# Fitting a helical minibinder to YerC/YecD

A surface that mixes oily, polar and charged groups asks several things of a binder at once. Hydrocarbon has to be covered, polar groups need partners to replace the water they lose, and charges need compatible neighbors. The site considered here, on the bacterial TrpR-related protein YerC/YecD, is such a mixture: a leucine and a cysteine lie among glutamine, serine, threonine, arginine and lysine side chains, mostly on helices.

The target sequence is: MRIDQELLEVILSIKNKDELDSFFEELFTQAELSDLSLRWKLLKDLHAGMTQRKIAEKYGISLCKITRGSKVLKKNGSVALKVLDSMN

The starting minibinder, 71 residues long, is: GAAEIAAGFDFLRKAYEKYKNKGPRGREVADLAEDLYNYLKDEEGKMSPDDYEWLMEQAVKETQAMIKAFQ

Modelled complex:
Amino acid sequence: MRIDQELLEVILSIKNKDELDSFFEELFTQAELSDLSLRWKLLKDLHAGMTQRKIAEKYGISLCKITRGSKVLKKNGSVALKVLDSMN
Amino acid sequence: GAAEIAAGFDFLRKAYEKYKNKGPRGREVADLAEDLYNYLKDEEGKMSPDDYEWLMEQAVKETQAMIKAFQ
């Protein structure tokens, strides 16, 4: 499923970090923002080679969420992997 | 050990087969079982035997929990 393309263009147009943060806080519940932030942290820890057991202990999350993150990084042409590789 | 790992894969395969045609809720169980089966196959040999066994135990437990919620 693709994100609404108008919404995507709006997100791309907001260049100020504090404004973009505010926009996300207006669109999402606190629980949803926490989940979004956690998914990013999970991807970083997986990319860094942290074991699935340690990740589960660190965040108290299900294996299902960890495997989803792993699949993102293993996907051919993964944008998340490309971004994480560039940050190292 | 190896027998426990084989039993775990067998459980996941059977869960997939049993629930794949039981409507949207059953499909959720089947999708979970399939995802975890494939994930554990991909991770085979990439961690300590103790960690891999723990991972299989979690996969079985999570699938069992979803089956219970289906019923």
């Amino acid at each position: 499923m693709r994100i609404d393309q108008e919404l995507l263009e709006v997100i791309l147009s907001i260049k100020n970090k504090d404004e973009l943060d505010s926009f996300f806080e207006e669109l999402f519940t606190q629980a949803e923002l926490s989940d979004l932030s956690l998914r990013w942290k999970l991807l970083k820890d997986l990319h860094a080679g942290m074991t699935q057991r340690k990740i589960a202990e660190k965040y108290g999350i299900s294996l299902c969420k960890i495997t989803r993150g792993s699949k993102v990084l293993k996907k051919n042409g993964s944008v998340a992997l490309k971004v994480l590789d560039s940050m190292n | 050990g190896a027998a426990e790992i084989a039993a775990g894969f067998d459980f996941l395969r059977k869960a997939y087969e049993k629930y794949k045609n039981k409507g949207p809720r059953g499909r959720e169980v089947a999708d979970l079982a399939e995802d975890l089966y494939n994930y554990l196959k991909d991770e085979e040999g990439k961690m300590s035997p103790d960690d891999y066994e723990w991972l299989m135990e979690q996969a079985v437990k999570e699938t069992q929990a979803m089956i219970k919620a289906f019923q």

Every structure and every effect on binding described here is computed by a predictive model, not measured.

The binder meets the target with its second and third helices. Each step makes a mutation in the working design, meaning the best variant so far, and is judged against it.

## Step 1: Glu62Ile

Glu62, on the binder's third helix, rests against target Ser62 and Leu63 and hydrogen-bonds to the backbone of Leu63 and Cys64. With Glu62Ile, the binder is predicted to bind more weakly than the starting design, which is retained.

Isoleucine touches target Leu63 and Cys64, but its side chain cannot form hydrogen bonds, which probably accounts for the loss. Binder Leu32 and Leu36 also lose their contacts with this patch.

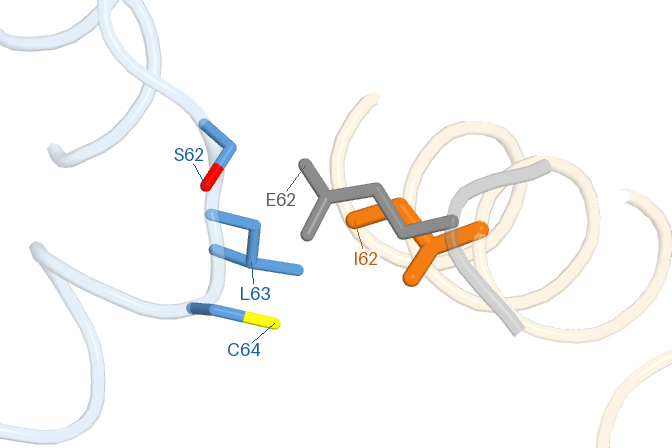
Glu62Ile beside target Ser62, Leu63 and Cys64, with the old side chain in gray, the new one in orange and target residues in blue. Throughout, dashed lines are the polar contacts of just the one model drawn; the discussion ignores those that don't recur across predictions.

## Step 2: Tyr39Val

Tyr39, on the binder's second helix, hydrogen-bonds to target Gln52 and lies against Gln52, Thr67 and Ser70. Should Tyr39Val be adopted, the target is expected to be held more weakly, so it is set aside.

Valine reaches only Thr67, and binder Glu43 also loses its hydrogen bond to Gln52. A short, nonpolar side chain seems a poor match for this polar stretch of the target.

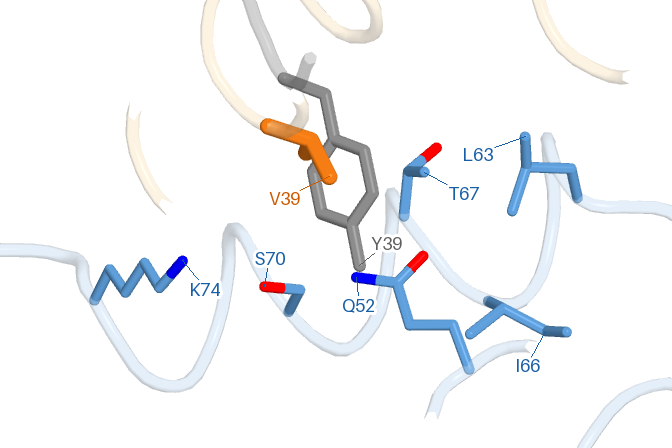
Tyr39Val with target residues including Gln52, Thr67 and Ser70.

## Step 3: Leu36Lys

Leu36, on the binder's second helix, makes a hydrophobic contact with target Leu63. The Leu36Lys variant, set against the working design, is a weaker binder in the prediction and is dropped.

Lysine only grazes target Leu63 and Cys64, and binder Leu32, Leu55 and Glu62 each lose some packing. A flexible, charged side chain is probably ill suited to covering this nonpolar patch.

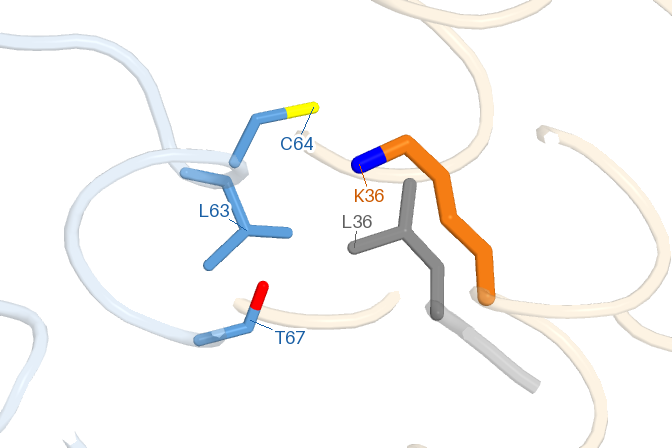
Leu36Lys with target Leu63, Cys64 and Thr67.

## Step 4: Leu36Phe

The same binder leucine, resting on target Leu63, now becomes phenylalanine. Under Leu36Phe, the predicted affinity moves upward, and the mutation joins the working design.

The ring keeps the contact with Leu63 and extends to target Cys64 and Thr67. The likely benefit is a broader hydrophobic face that covers more of the patch without bringing a charge into it.

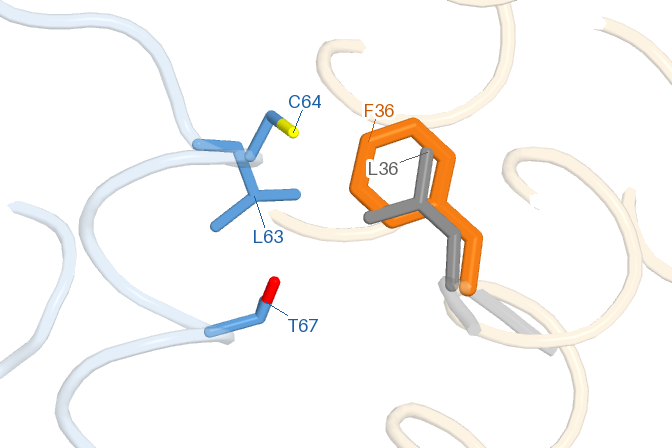
Leu36Phe with target Leu63, Cys64 and Thr67.

## Step 5: Glu43Lys

Glu43, on the binder's second helix, hydrogen-bonds to target Gln52 and forms a salt bridge with Lys74. The model predicts that Glu43Lys weakens the interface, so glutamate stays.

Both interactions disappear, leaving the lysine in faint contact with Gln52. Reversing the charge probably also turns attraction to target Lys74 into repulsion.

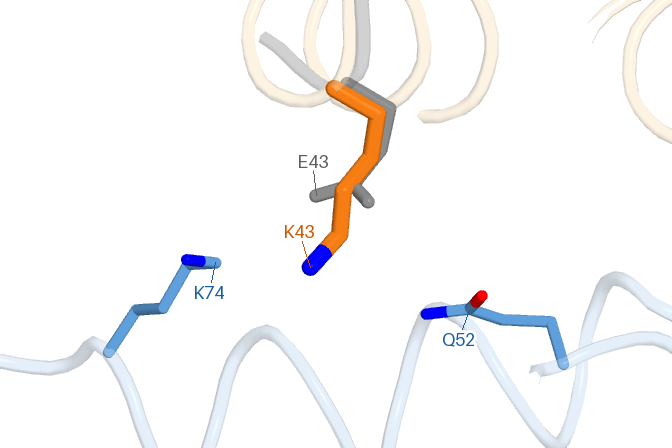
Glu43Lys with target Gln52 and Lys74.

## Step 6: Glu62Leu

Leucine replaces binder Glu62, the hydrogen-bond partner of the target backbone at Leu63 and Cys64. Glu62Leu seems to diminish the computed affinity and is not kept.

The leucine touches only target Leu63, while binder Leu32 and Phe36 lose contact with Cys64, and Phe36 with Thr67 as well. As with isoleucine, hydrocarbon apparently cannot stand in for the backbone hydrogen bonds, which may also steady the neighboring packing.

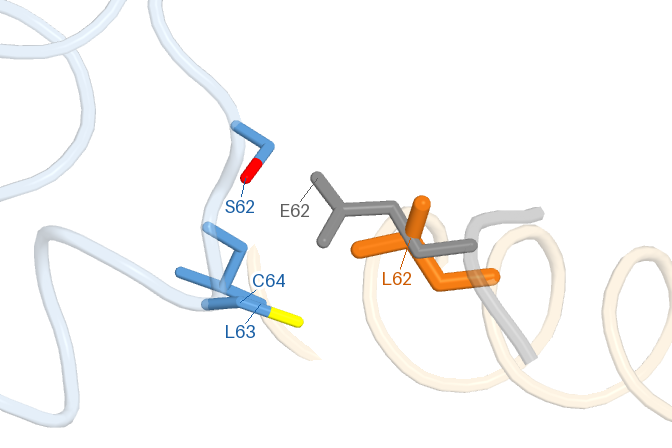
Glu62Leu with target Ser62, Leu63 and Cys64.

## Step 7: Glu62Gln

Glutamine has nearly the shape of binder Glu62, but offers a neutral amide where the carboxylate meets the backbone of target Leu63 and Cys64. The Glu62Gln binder is predicted to bind more weakly than the working design, which stands.

The hydrogen bond to Cys64 survives, but the bond to Leu63 and the packing are lost. These target residues begin a helix, where backbone NH groups are typically exposed and negative charge is welcome. A carboxylate, accepting hydrogen bonds at both oxygens, probably serves them better than an amide.

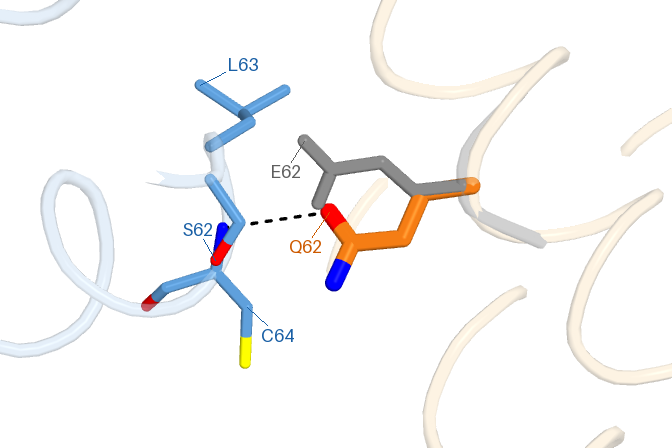
Glu62Gln with target Ser62, Leu63 and Cys64.

## Step 8: Leu40Ala

Leu40 sits on the binder's second helix and has no lasting contact with the target. Should Leu40Ala be adopted, the target is expected to be held more tightly. It is carried forward alongside Phe36.

Alanine makes no consistent contact either. Elsewhere, binder Trp54 gains a contact with target Leu63, and binder Leu55 loses its contact with Gln52. Removing bulk may let the helices settle differently, but the contacts give no firm explanation.

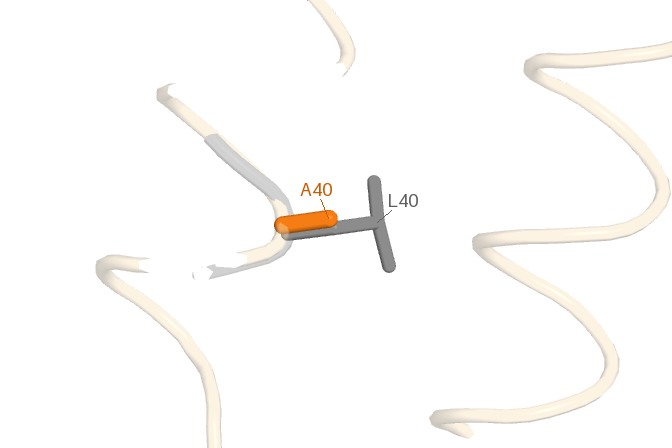
Leu40Ala, with no target residue near enough to be drawn.

## Step 9: Met47Thr

Met47 lies in a binder loop and just brushes target Gln52. The Met47Thr variant is predicted to be roughly equivalent to the working design, so methionine remains.

Threonine's contact with Gln52 is just as faint. Binder Tyr39 gains packing against that glutamine while Trp54 loses its contact with target Leu63. The loop position appears too peripheral for this swap to matter much.

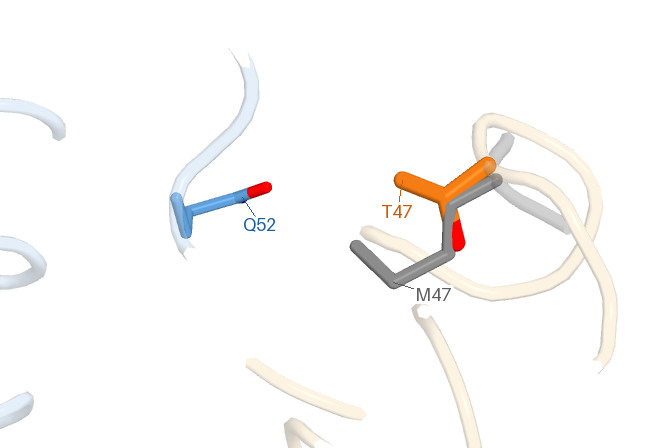
Met47Thr with target Gln52.

## Step 10: Tyr39His

In the working design, binder Tyr39 hydrogen-bonds to target Gln52 and Ser70 and leans on Thr67 and Ser70. Under Tyr39His, the modelled affinity rises, and His39 joins Phe36 and Ala40.

Histidine keeps the Gln52 hydrogen bond and the Thr67 contact but gives up Ser70. Unlike valine, it can still partner the glutamine. Its smaller ring may fit more comfortably than tyrosine's, though the contacts alone do not explain the gain.

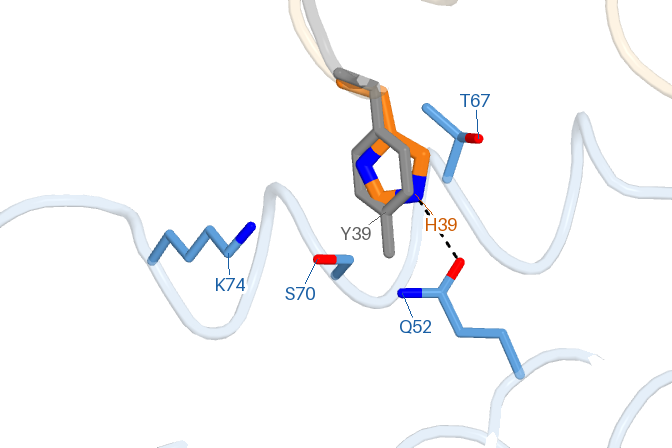
Tyr39His with target Gln52, Thr67, Ser70 and Lys74.

## Step 11: Glu62Tyr

An aromatic ring takes the place of binder Glu62, next to target Ser62, Leu63 and Cys64. According to the model, Glu62Tyr weakens the interface, and the working design is unchanged.

Tyrosine lies against target Ser62 and Cys64 without bonding to the backbone, and binder Leu32 loses contact with Cys64. The hydroxyl, at the far end of a rigid ring, is probably misplaced for the carboxylate's job.

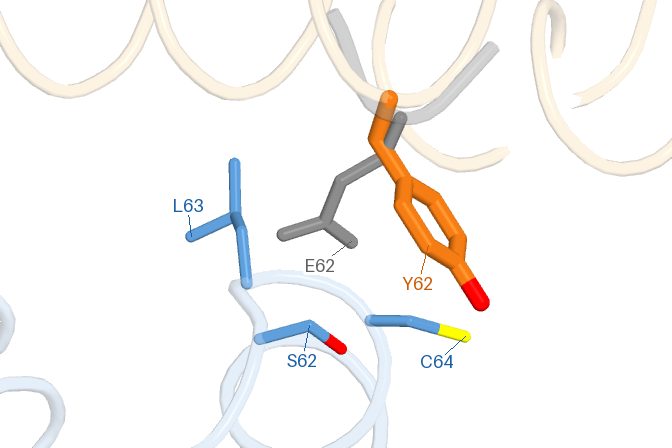
Glu62Tyr with target Ser62, Leu63 and Cys64.

## Step 12: Ala59Asp

Ala59, on the binder's third helix, makes only glancing contact with target Leu63. Ala59Asp seems to diminish the predicted affinity sharply and is rejected.

Aspartate touches Leu63 just as lightly, and binder Phe36 even regains contact with target Thr67, so the contacts do not account for the drop. One plausible cause is the cost of stripping water from a charge placed beside a leucine, with no partner to compensate.

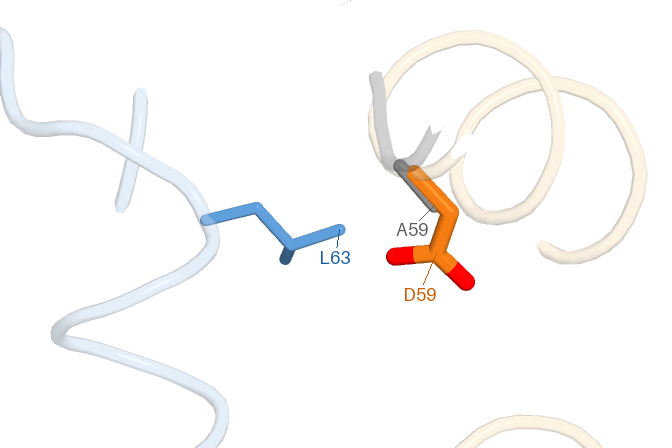
Ala59Asp with target Leu63.

## Step 13: Trp54Phe

Trp54, on the binder's third helix, spans target Gln52, Arg53, Ala56 and Leu63. With Trp54Phe, the binder is computed to bind far more weakly than the working design, so tryptophan stays.

Phenylalanine retains Arg53 and Ala56 but reaches neither Gln52 nor Leu63. A new backbone hydrogen bond from binder Asp50 to target Arg53 does not make up the difference. The larger indole probably matters because it bridges the target's Gln52 region and its Leu63 patch.

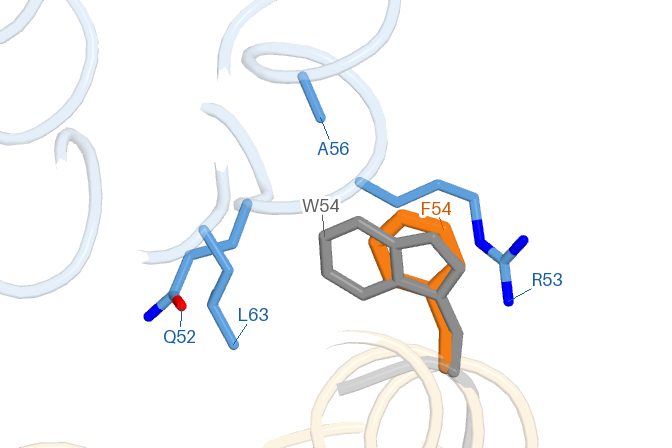
Trp54Phe with target Gln52, Arg53, Ala56 and Leu63.

## Step 14: His39Glu

Binder His39 hydrogen-bonds to target Gln52 and touches Thr67. Should His39Glu be adopted, the target is predicted to be held about as tightly as before. Histidine remains in the working design.

Glutamate hydrogen-bonds to target Gln52, Thr67 and Ser70, and some neighboring binder residues gain packing. The cost of partly burying a charge may offset those additions. Tyrosine, histidine and glutamate all share the Gln52 bond that valine lacks.

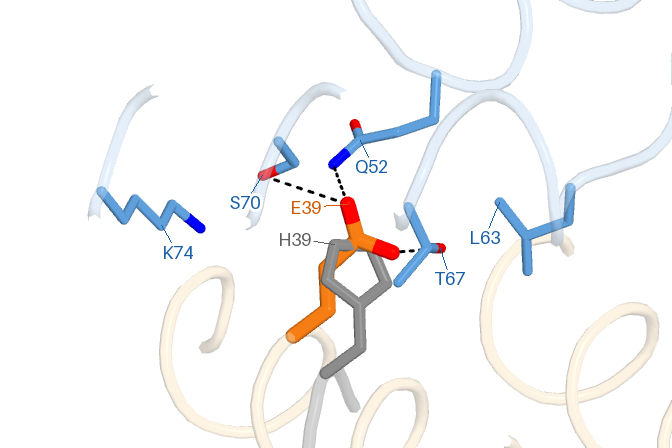
His39Glu with target residues including Gln52, Thr67 and Ser70.

## Step 15: Trp54Leu

Leucine replaces binder Trp54, whose rings cover target Gln52, Arg53, Ala56 and Leu63. The Trp54Leu variant, set against the working design, is predicted to be a much weaker binder and is discarded.

The model cannot place this variant on the target reliably, so there are no new contacts to interpret. Together with the phenylalanine result, this suggests that the position needs tryptophan's breadth as well as its hydrophobicity.

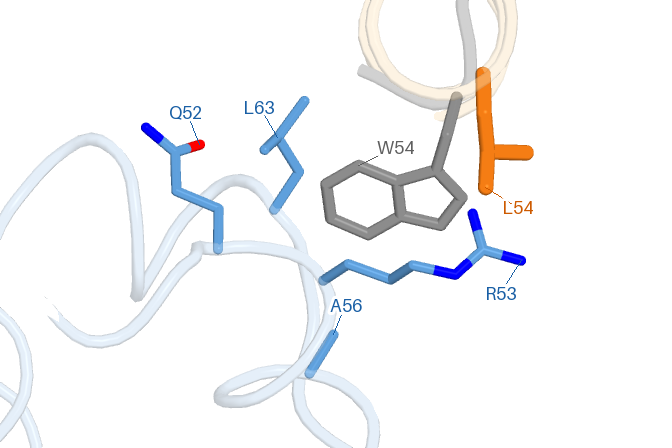
Trp54Leu with target Gln52, Arg53, Ala56 and Leu63.

## Step 16: Glu62Asp

Binder Glu62 extends its carboxylate to the backbone of target Leu63 and Cys64, and aspartate carries the same group on a shorter stalk. Under Glu62Asp, the computed affinity moves downward, so glutamate is retained.

Aspartate only skims target Ser62, Leu63 and Cys64, and the hydrogen bonds are gone. Charge alone seems insufficient without the length to deliver it.

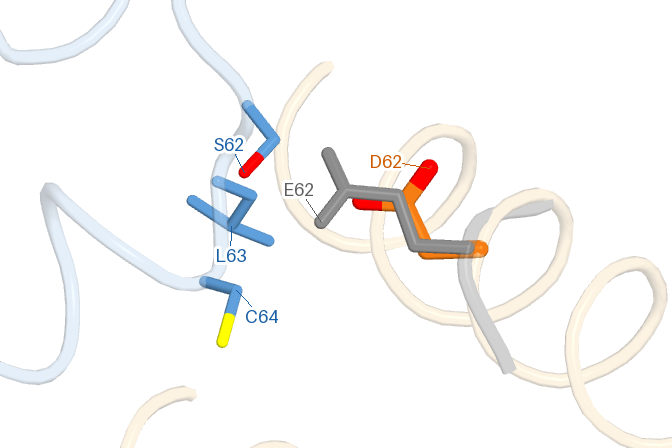
Glu62Asp with target Ser62, Leu63 and Cys64.

## Step 17: Glu62Trp

The largest side chain replaces binder Glu62, which sits against target Ser62 and Leu63 and bonds to the nearby backbone. The model predicts that Glu62Trp weakens the interface, and it is not adopted.

Tryptophan contacts only target Ser62. Its indole can donate a hydrogen bond but is a poor acceptor, so it probably has little to offer the exposed NH groups.

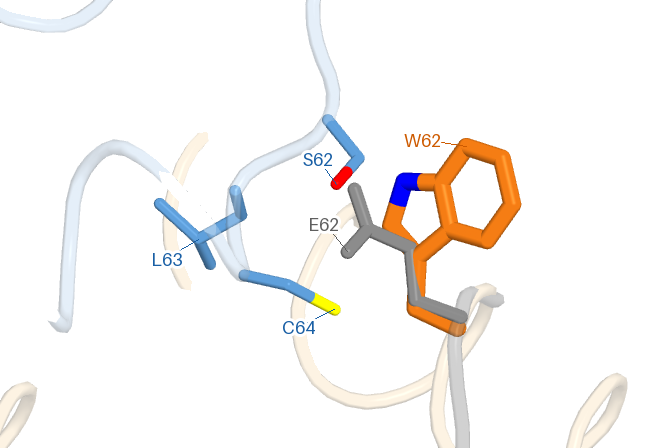
Glu62Trp with target Ser62, Leu63 and Cys64.

## Step 18: Asp35Phe

Asp35, on the binder's second helix, forms a salt bridge with target Lys71. Asp35Phe seems to leave the predicted affinity about where it was, and aspartate stays.

The ring gives up the salt bridge and lies against target Cys64, Thr67 and Arg68. The new packing probably repays roughly what the charge pair provided.

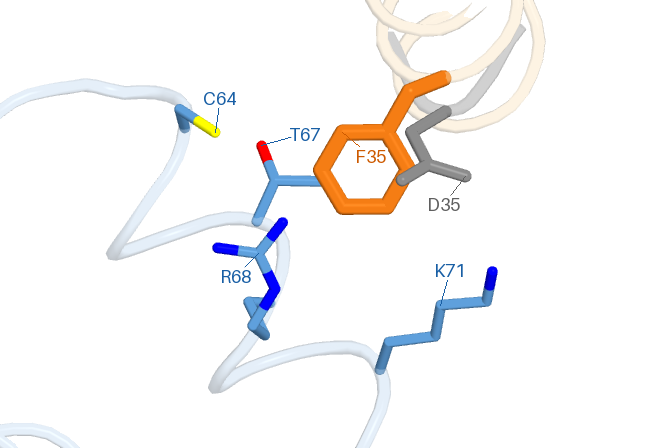
Asp35Phe with target Cys64, Thr67, Arg68 and Lys71.

## The design with Leu36Phe, Tyr39His and Leu40Ala

The best design in the series combines Leu36Phe, Tyr39His and Leu40Ala. Its predicted binding is far better than that of the start, and its interface is modelled with confidence.

Its sequence is: GAAEIAAGFDFLRKAYEKYKNKGPRGREVADLAEDFYNHAKDEEGKMSPDDYEWLMEQAVKETQAMIKAFQ

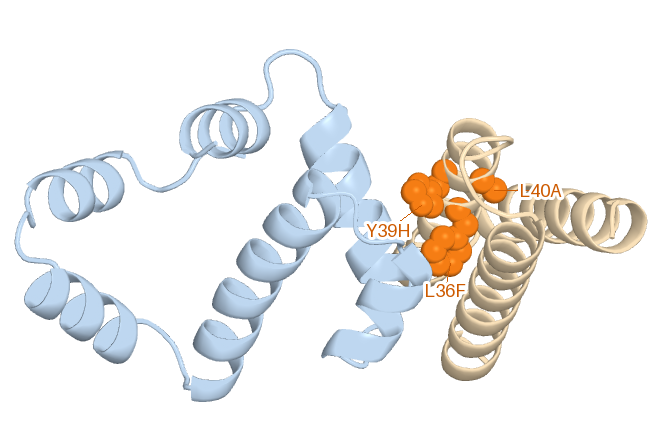
The whole final complex, with the target in pale blue, the binder in pale orange and the side chains that differ from the start as orange spheres.

## What this target wants from a binder

The predictions favor a hydrophobic cover over target Leu63 and Cys64. Binder position 36 does better with phenylalanine than with leucine or lysine, and binder Leu32, Leu55 and Gln58 complete the cover. Position 54 strongly prefers tryptophan to smaller hydrophobic residues, apparently because it links that patch to target Gln52, Arg53 and Ala56.

Around this center, they favor well-placed polar groups. Glutamate at binder position 62 bonds to the target backbone and outperforms every replacement tried. Position 39 suits a hydrogen-bond partner for target Gln52, with histidine and glutamate doing best, and binder Glu43 pairs with target Gln52 and Lys74. Binder Asp51 forms a salt bridge with target Arg53, though its contribution is untested. Alanine is preferred to leucine at binder position 40, while positions 35 and 47 tolerate the swaps tried.

The predictions argue most strongly against shrinking binder Trp54 or putting aspartate at position 59. They also disfavor lysine at 36 or 43, a short nonpolar side chain at 39, and any loss of charge or reach at 62.